Changing an antibody Fv against a phenol hydroxylase P2 protein

Our target was the phenol hydroxylase P2 protein from Candidatus Kryptonia, or possibly one domain of it: MVAVETKRERFVSVDLQKTEEGYNVLRAILKDNPDAKVDEFPGYYKVKHSNKLTIKRETVESFMGRPWDTQEFNLVIISYSGNFAEWDDEKIVIQWDTHM

Our starting binder was an antibody Fv, with a heavy and a light variable domain: VH: EVQLVESGGGLVKPGGSLRLSCAASGFTFSSYNMHWVRQTPEKRLEWVATIFKNGSYKYFPDSVKGRFTISRDNAKNSLYLQMNSLRAEDTAVYYCARYKFAPKIPGARYYDVWGQGTTVTVSS VL: DIVMTQTPLSLSVTPGQPASISCKSSQRLASLDGNSLLNWYLQKPGQSPQLLIYYASNRASGVPDRFSGSGSGTDFTLKISRVEAEDVGVYYCMQYLKLPYTFGGGTKVEIK

The site combined acidic target loop residues, including D69 and D89, with a helical stretch around Q71 to L75 and a hydrophobic patch of I77, Y80, F84 and W87. I call binder residues heavy or light, and residues without that label belong to the target. Numbering runs sequentially along each chain, not by an antibody scheme. All structures and binding outcomes here were computational estimates, and none was measured.

1. We began with A to S at light position 30, in CDR-L1, and engagement with the target likely remained steady. Both small side chains only grazed target N74. Heavy R109 gained a hydrogen bond to the backbone of target W87, without evident benefit, and the change was not kept.

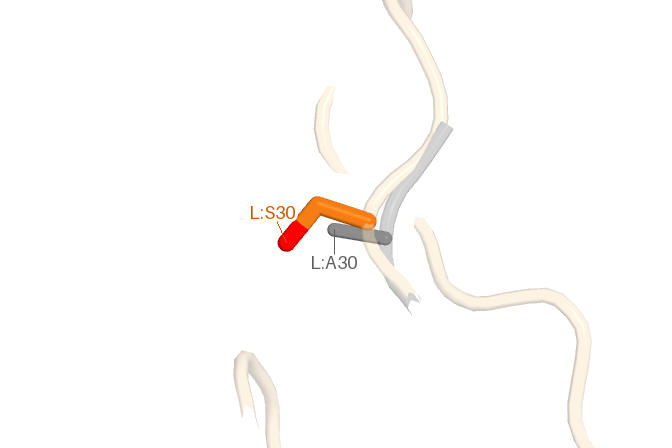
A to S at light position 30, with the old side chain gray and the new one orange; target residues, blue in these close-ups, were too distant to draw. These views use one predicted model apiece and draw its polar contacts as dashes; the text follows the consensus of the predictions, so the two can differ.

2. The binder bearing K to W at light position 98, in CDR-L3, was predicted to engage the target far less tightly than the best design so far, still the starting one. The lysine had rested against target E72. The new complex could not be placed reliably, so I can only suggest that a bulky, neutral ring suited that acidic neighbor poorly.

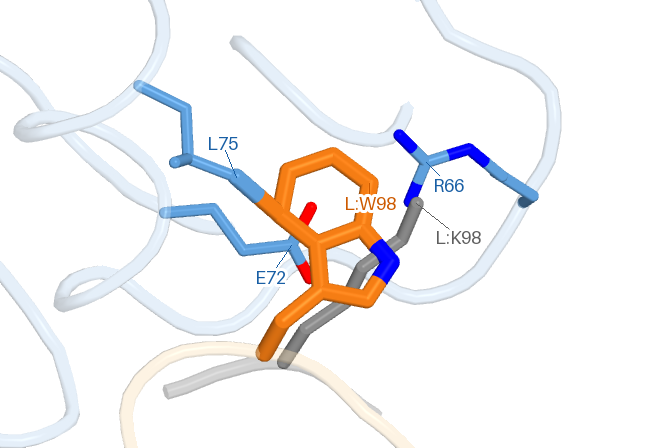
K to W at light position 98, with target R66, E72 and L75.

3. Together, K to H at light position 98 and L to W at light position 99 likely disfavored complex formation, and strongly. These CDR-L3 residues had covered target E72, P67 and D69. Rings may have crowded that surface, but no dependable structure emerged, and neither change could be blamed alone. Both were dropped.

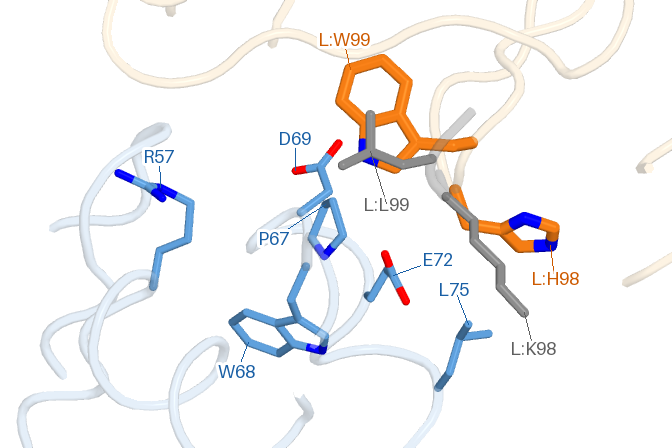
K to H at light position 98 and L to W at light position 99, with target P67, W68, D69 and E72.

4. Bottom line on F to K at heavy position 52 with F to R at heavy position 101: poorer predicted binding. The first phenylalanine, in CDR-H2, had lain against target R57, D89 and E90, and the second, in CDR-H3, against W87 and D88. Positive charge near those acids apparently did not make up for the rings, although the new binding geometry was uncertain. The pair was discarded.

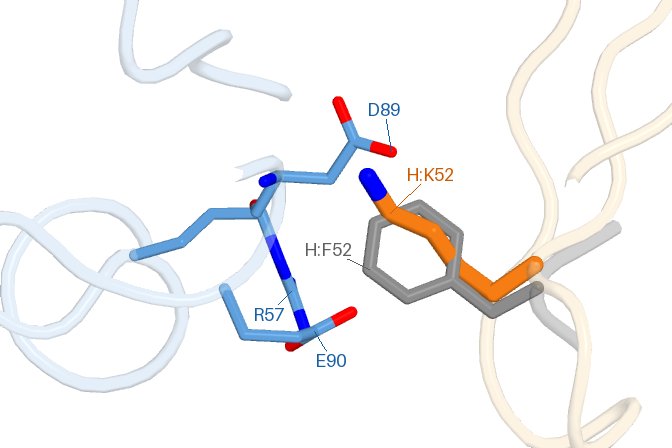
F to K at heavy position 52, with target R57, D89 and E90.

5. The computed outcome of F to I at heavy position 101, on its own, was no real difference in binding. Isoleucine kept contact with target D88 but lost W87, whose backbone gained a hydrogen bond from heavy R109. An aromatic ring seemed dispensable here, but with nothing won, phenylalanine stayed.

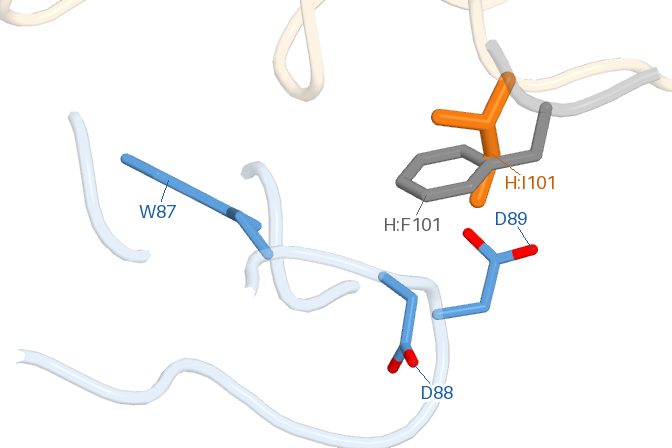
F to I at heavy position 101, with target W87, D88 and D89.

6. When R to H at heavy position 109 was applied, binding was expected to weaken. This CDR-H3 arginine had formed salt bridges with target D69 and D89, plus hydrogen bonds to T70 and the D88 backbone. Histidine is shorter and mostly neutral, so it probably could not do that job, though there was no trustworthy structure to check. Arginine remained.

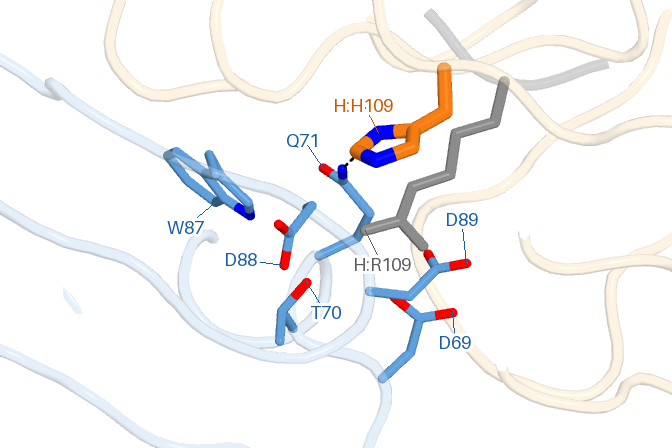
R to H at heavy position 109, with target D69, T70, Q71, D88 and D89.

7. With L to Y at light position 97, in CDR-L3, engagement with the target likely faded sharply. Leucine had made a hydrophobic contact with target L75. Perhaps the longer, rigid tyrosine did not fit against the helix, but the modelled arrangement was too uncertain to say. The change was set aside.

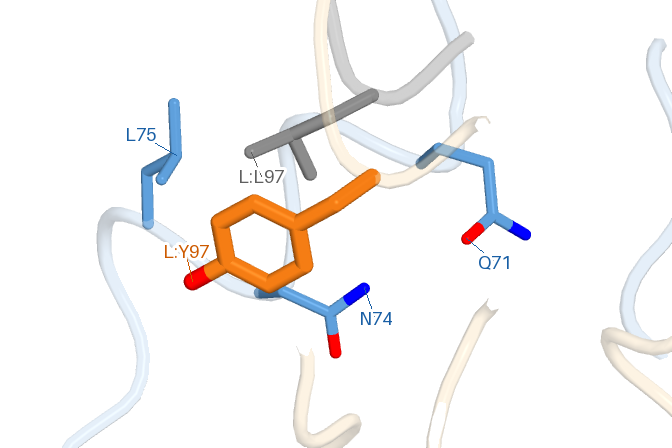
L to Y at light position 97, with target Q71, N74 and L75.

8. The binder bearing N to S at heavy position 54, in CDR-H2, was predicted to engage about as tightly as the best design so far. Asparagine had only brushed target E90, and serine made no lasting contact, so there was apparently little to lose. Asparagine was retained.

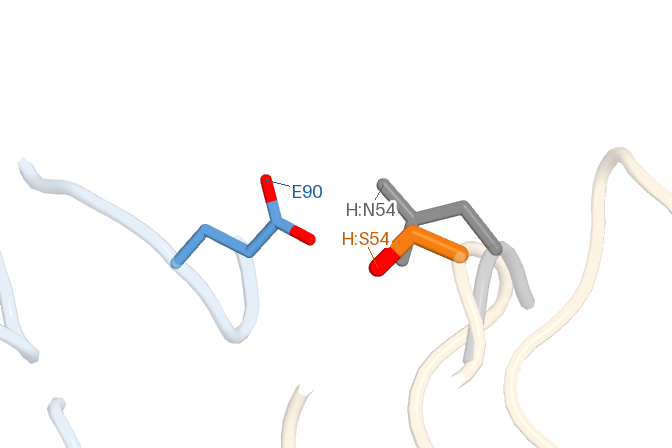
N to S at heavy position 54, with target E90.

9. Combining F to K at heavy position 101 with A to V at light position 30 likely left complex formation unaffected. Lysine merely skimmed target W87 and D88, and valine, like alanine, hardly reached N74. Heavy R109 again picked up the W87 backbone. Close packing at heavy position 101 looked optional, and neither change went forward.

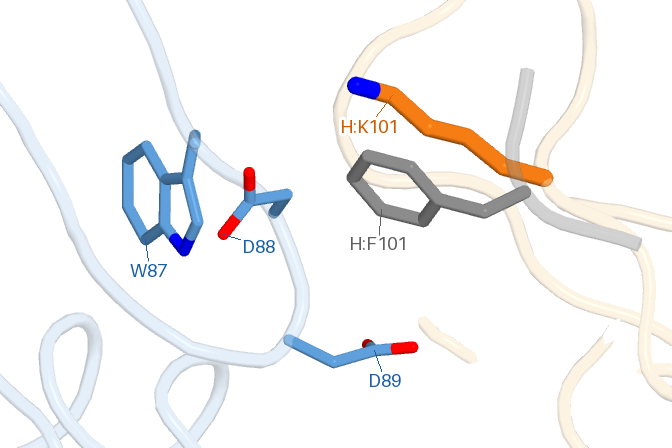
F to K at heavy position 101, with target W87, D88 and D89.

10. Bottom line on A to V at light position 30 with L to Y at light position 32, both in CDR-L1: predicted binding was about the same. Tyrosine preserved leucine's backbone hydrogen bond to target N74 and its packing against Y80, F84 and W87, but lost I77. Valine stayed peripheral. Elsewhere the heavy chain gained some packing, while heavy R109 lost its salt bridge to D89 and light L37 left Q71. These shifts may have cancelled, and the starting design stood.

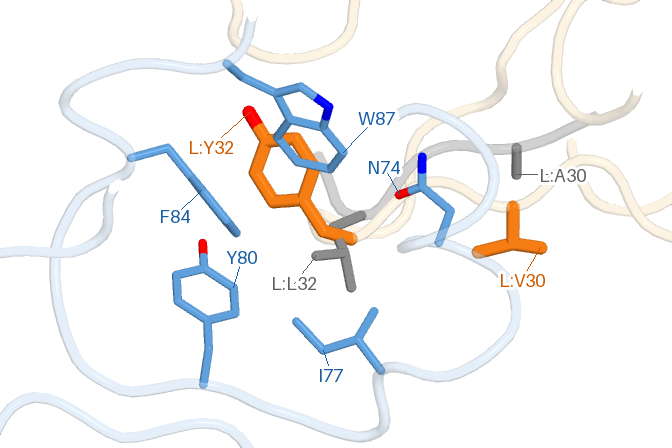
L to Y at light position 32 and A to V at light position 30, with target N74, I77, Y80, F84 and W87.

11. The computed outcome of Y to K at heavy position 59 with L to I at light position 97 was a large gain in binding. In CDR-H2, the tyrosine had hydrogen-bonded to target R57 and E61. Lysine instead formed a salt bridge with D69, while heavy Y57 took up packing against R57 and E61 and a hydrogen bond to E61. Light I97 kept the contact with L75, added N74, and made a backbone-to-backbone hydrogen bond with E72. Charge pairing, a closer fit against the helix, or both could explain the gain, since neither change was tested alone. This became the best design so far.

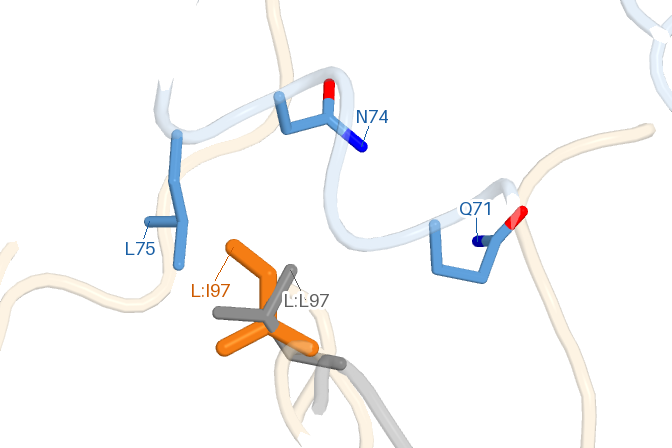
L to I at light position 97, with target Q71, N74 and L75.

12. When S to Y at light position 31 was applied to that design, binding was expected to weaken. This CDR-L1 serine had scarcely met target N74, whereas tyrosine reached Q17 and L75, and heavy P106 gained contact with W87. However, neighboring light L32 lost its backbone hydrogen bond to N74, which may have outweighed the added packing. Serine stayed.

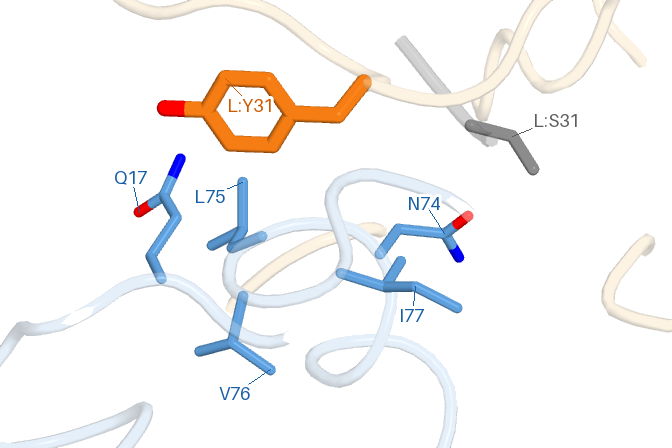
S to Y at light position 31, with the old binder laid onto the new pose beside target Q17, N74 and L75.

13. With Y to V at heavy position 57, in CDR-H2, engagement likely held steady. Valine still touched target R57 but gave up tyrosine's packing and hydrogen bond with E61. Heavy K59 may have compensated by pairing with E61 and bonding to the W68 backbone, though it also approached the like charge of target R57. Tyrosine was kept.

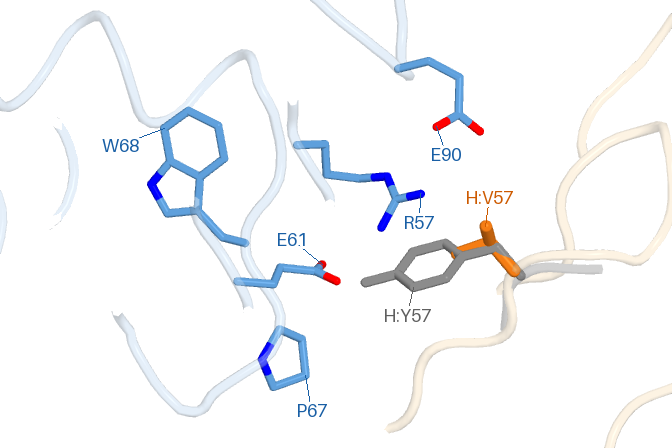
Y to V at heavy position 57, with target R57, E61 and W68.

14. The binder bearing A to S at light position 30, now alongside heavy K59 and light I97, was predicted to engage more tightly than the best design so far. Either residue only grazed target N74, so the contacts did not explain the gain. The same change had been neutral in the starting binder, which suggested that its effect depended on the surrounding sequence. This time it was carried forward.

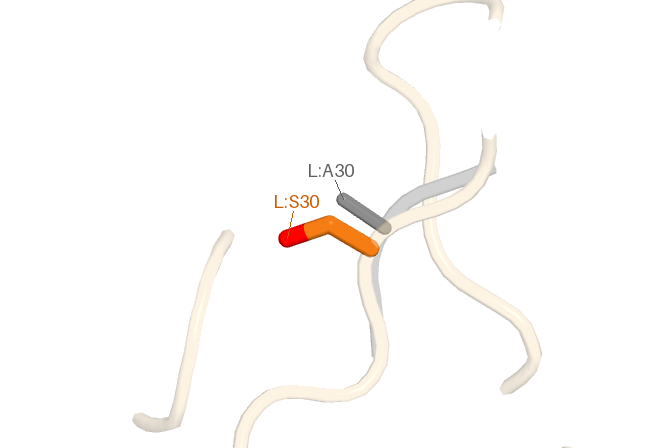
A to S at light position 30, with no target residue near enough to draw.

15. Together, R to Q at light position 28 and L to G at light position 37 likely disfavored complex formation by a wide margin. These CDR-L1 residues had leaned on target L75 and Q71, respectively. Glutamine hardly reached L75, and glycine made no stable contact, although light Y96 now met Q71. Light L32 also lost F84, W87 and its backbone hydrogen bond to N74. The pair may have unsettled the whole loop, and it was dropped.

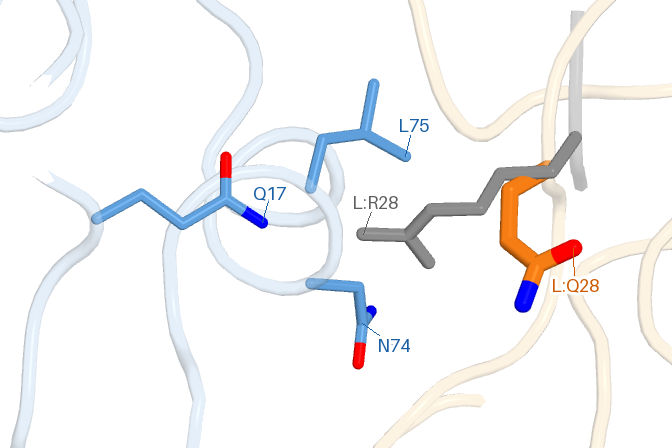
R to Q at light position 28, with target Q17, N74 and L75.

16. Bottom line on I to N at heavy position 105, in CDR-H3: improved predicted binding. Isoleucine had touched target F84 in the starting design, but by now it had no steady contact, and neither did asparagine. Around target Q71, heavy R109 gained packing and light Y96 gained a backbone hydrogen bond, while heavy G107 lost one. Heavy F52 also left target R57. The benefit was presumably indirect, perhaps because a polar residue suited this part of the loop, and the change was kept.

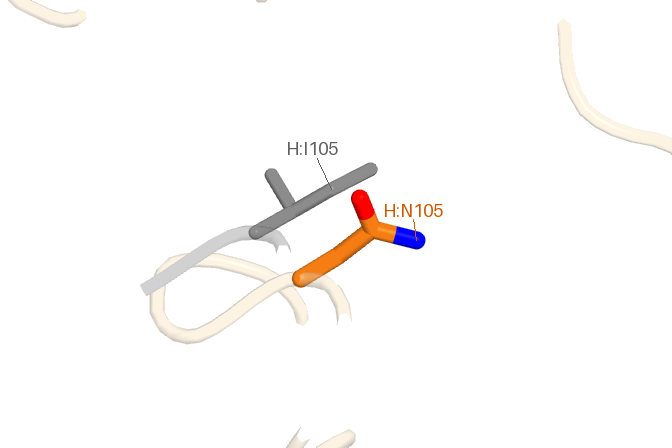
I to N at heavy position 105, with no target residue near enough to draw.

The best design overall carried heavy K59 and N105 with light S30 and I97. Its interface was modelled with confidence, and it was predicted to bind far better than the start: VH: EVQLVESGGGLVKPGGSLRLSCAASGFTFSSYNMHWVRQTPEKRLEWVATIFKNGSYKKFPDSVKGRFTISRDNAKNSLYLQMNSLRAEDTAVYYCARYKFAPKNPGARYYDVWGQGTTVTVSS VL: DIVMTQTPLSLSVTPGQPASISCKSSQRLSSLDGNSLLNWYLQKPGQSPQLLIYYASNRASGVPDRFSGSGSGTDFTLKISRVEAEDVGVYYCMQYIKLPYTFGGGTKVEIK

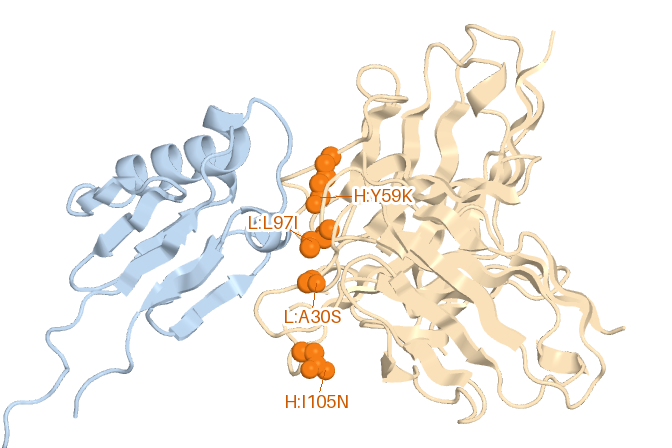
The whole final complex, with the target pale blue, the binder pale orange and the side chains that differ from the start as orange spheres.

So what did this target want? At its acidic loops, the predictions favored long, positive side chains in particular places: heavy K59 at target D69 and heavy R109 at D89, supported by hydrogen bonds from light Y101 and heavy N33. Along the helix and its neighboring loop, they favored aliphatic light L37, I97 and L99, with the long side chains of light R28 and K98 against target L75. On the hydrophobic patch, light position 32 accepted leucine or tyrosine, and designs that lost its backbone bond to target N74 fared worse. Away from the main contacts, polar light S30 and heavy N105 were favored in the later designs, while heavy positions 54, 57 and 101 tolerated some variation.

The predictions argued against bulky aromatics at light positions 31, 97 and 98, against histidine at heavy position 109, against trimming light R28 and L37 together, and against trading both heavy F52 and F101 for positive charges.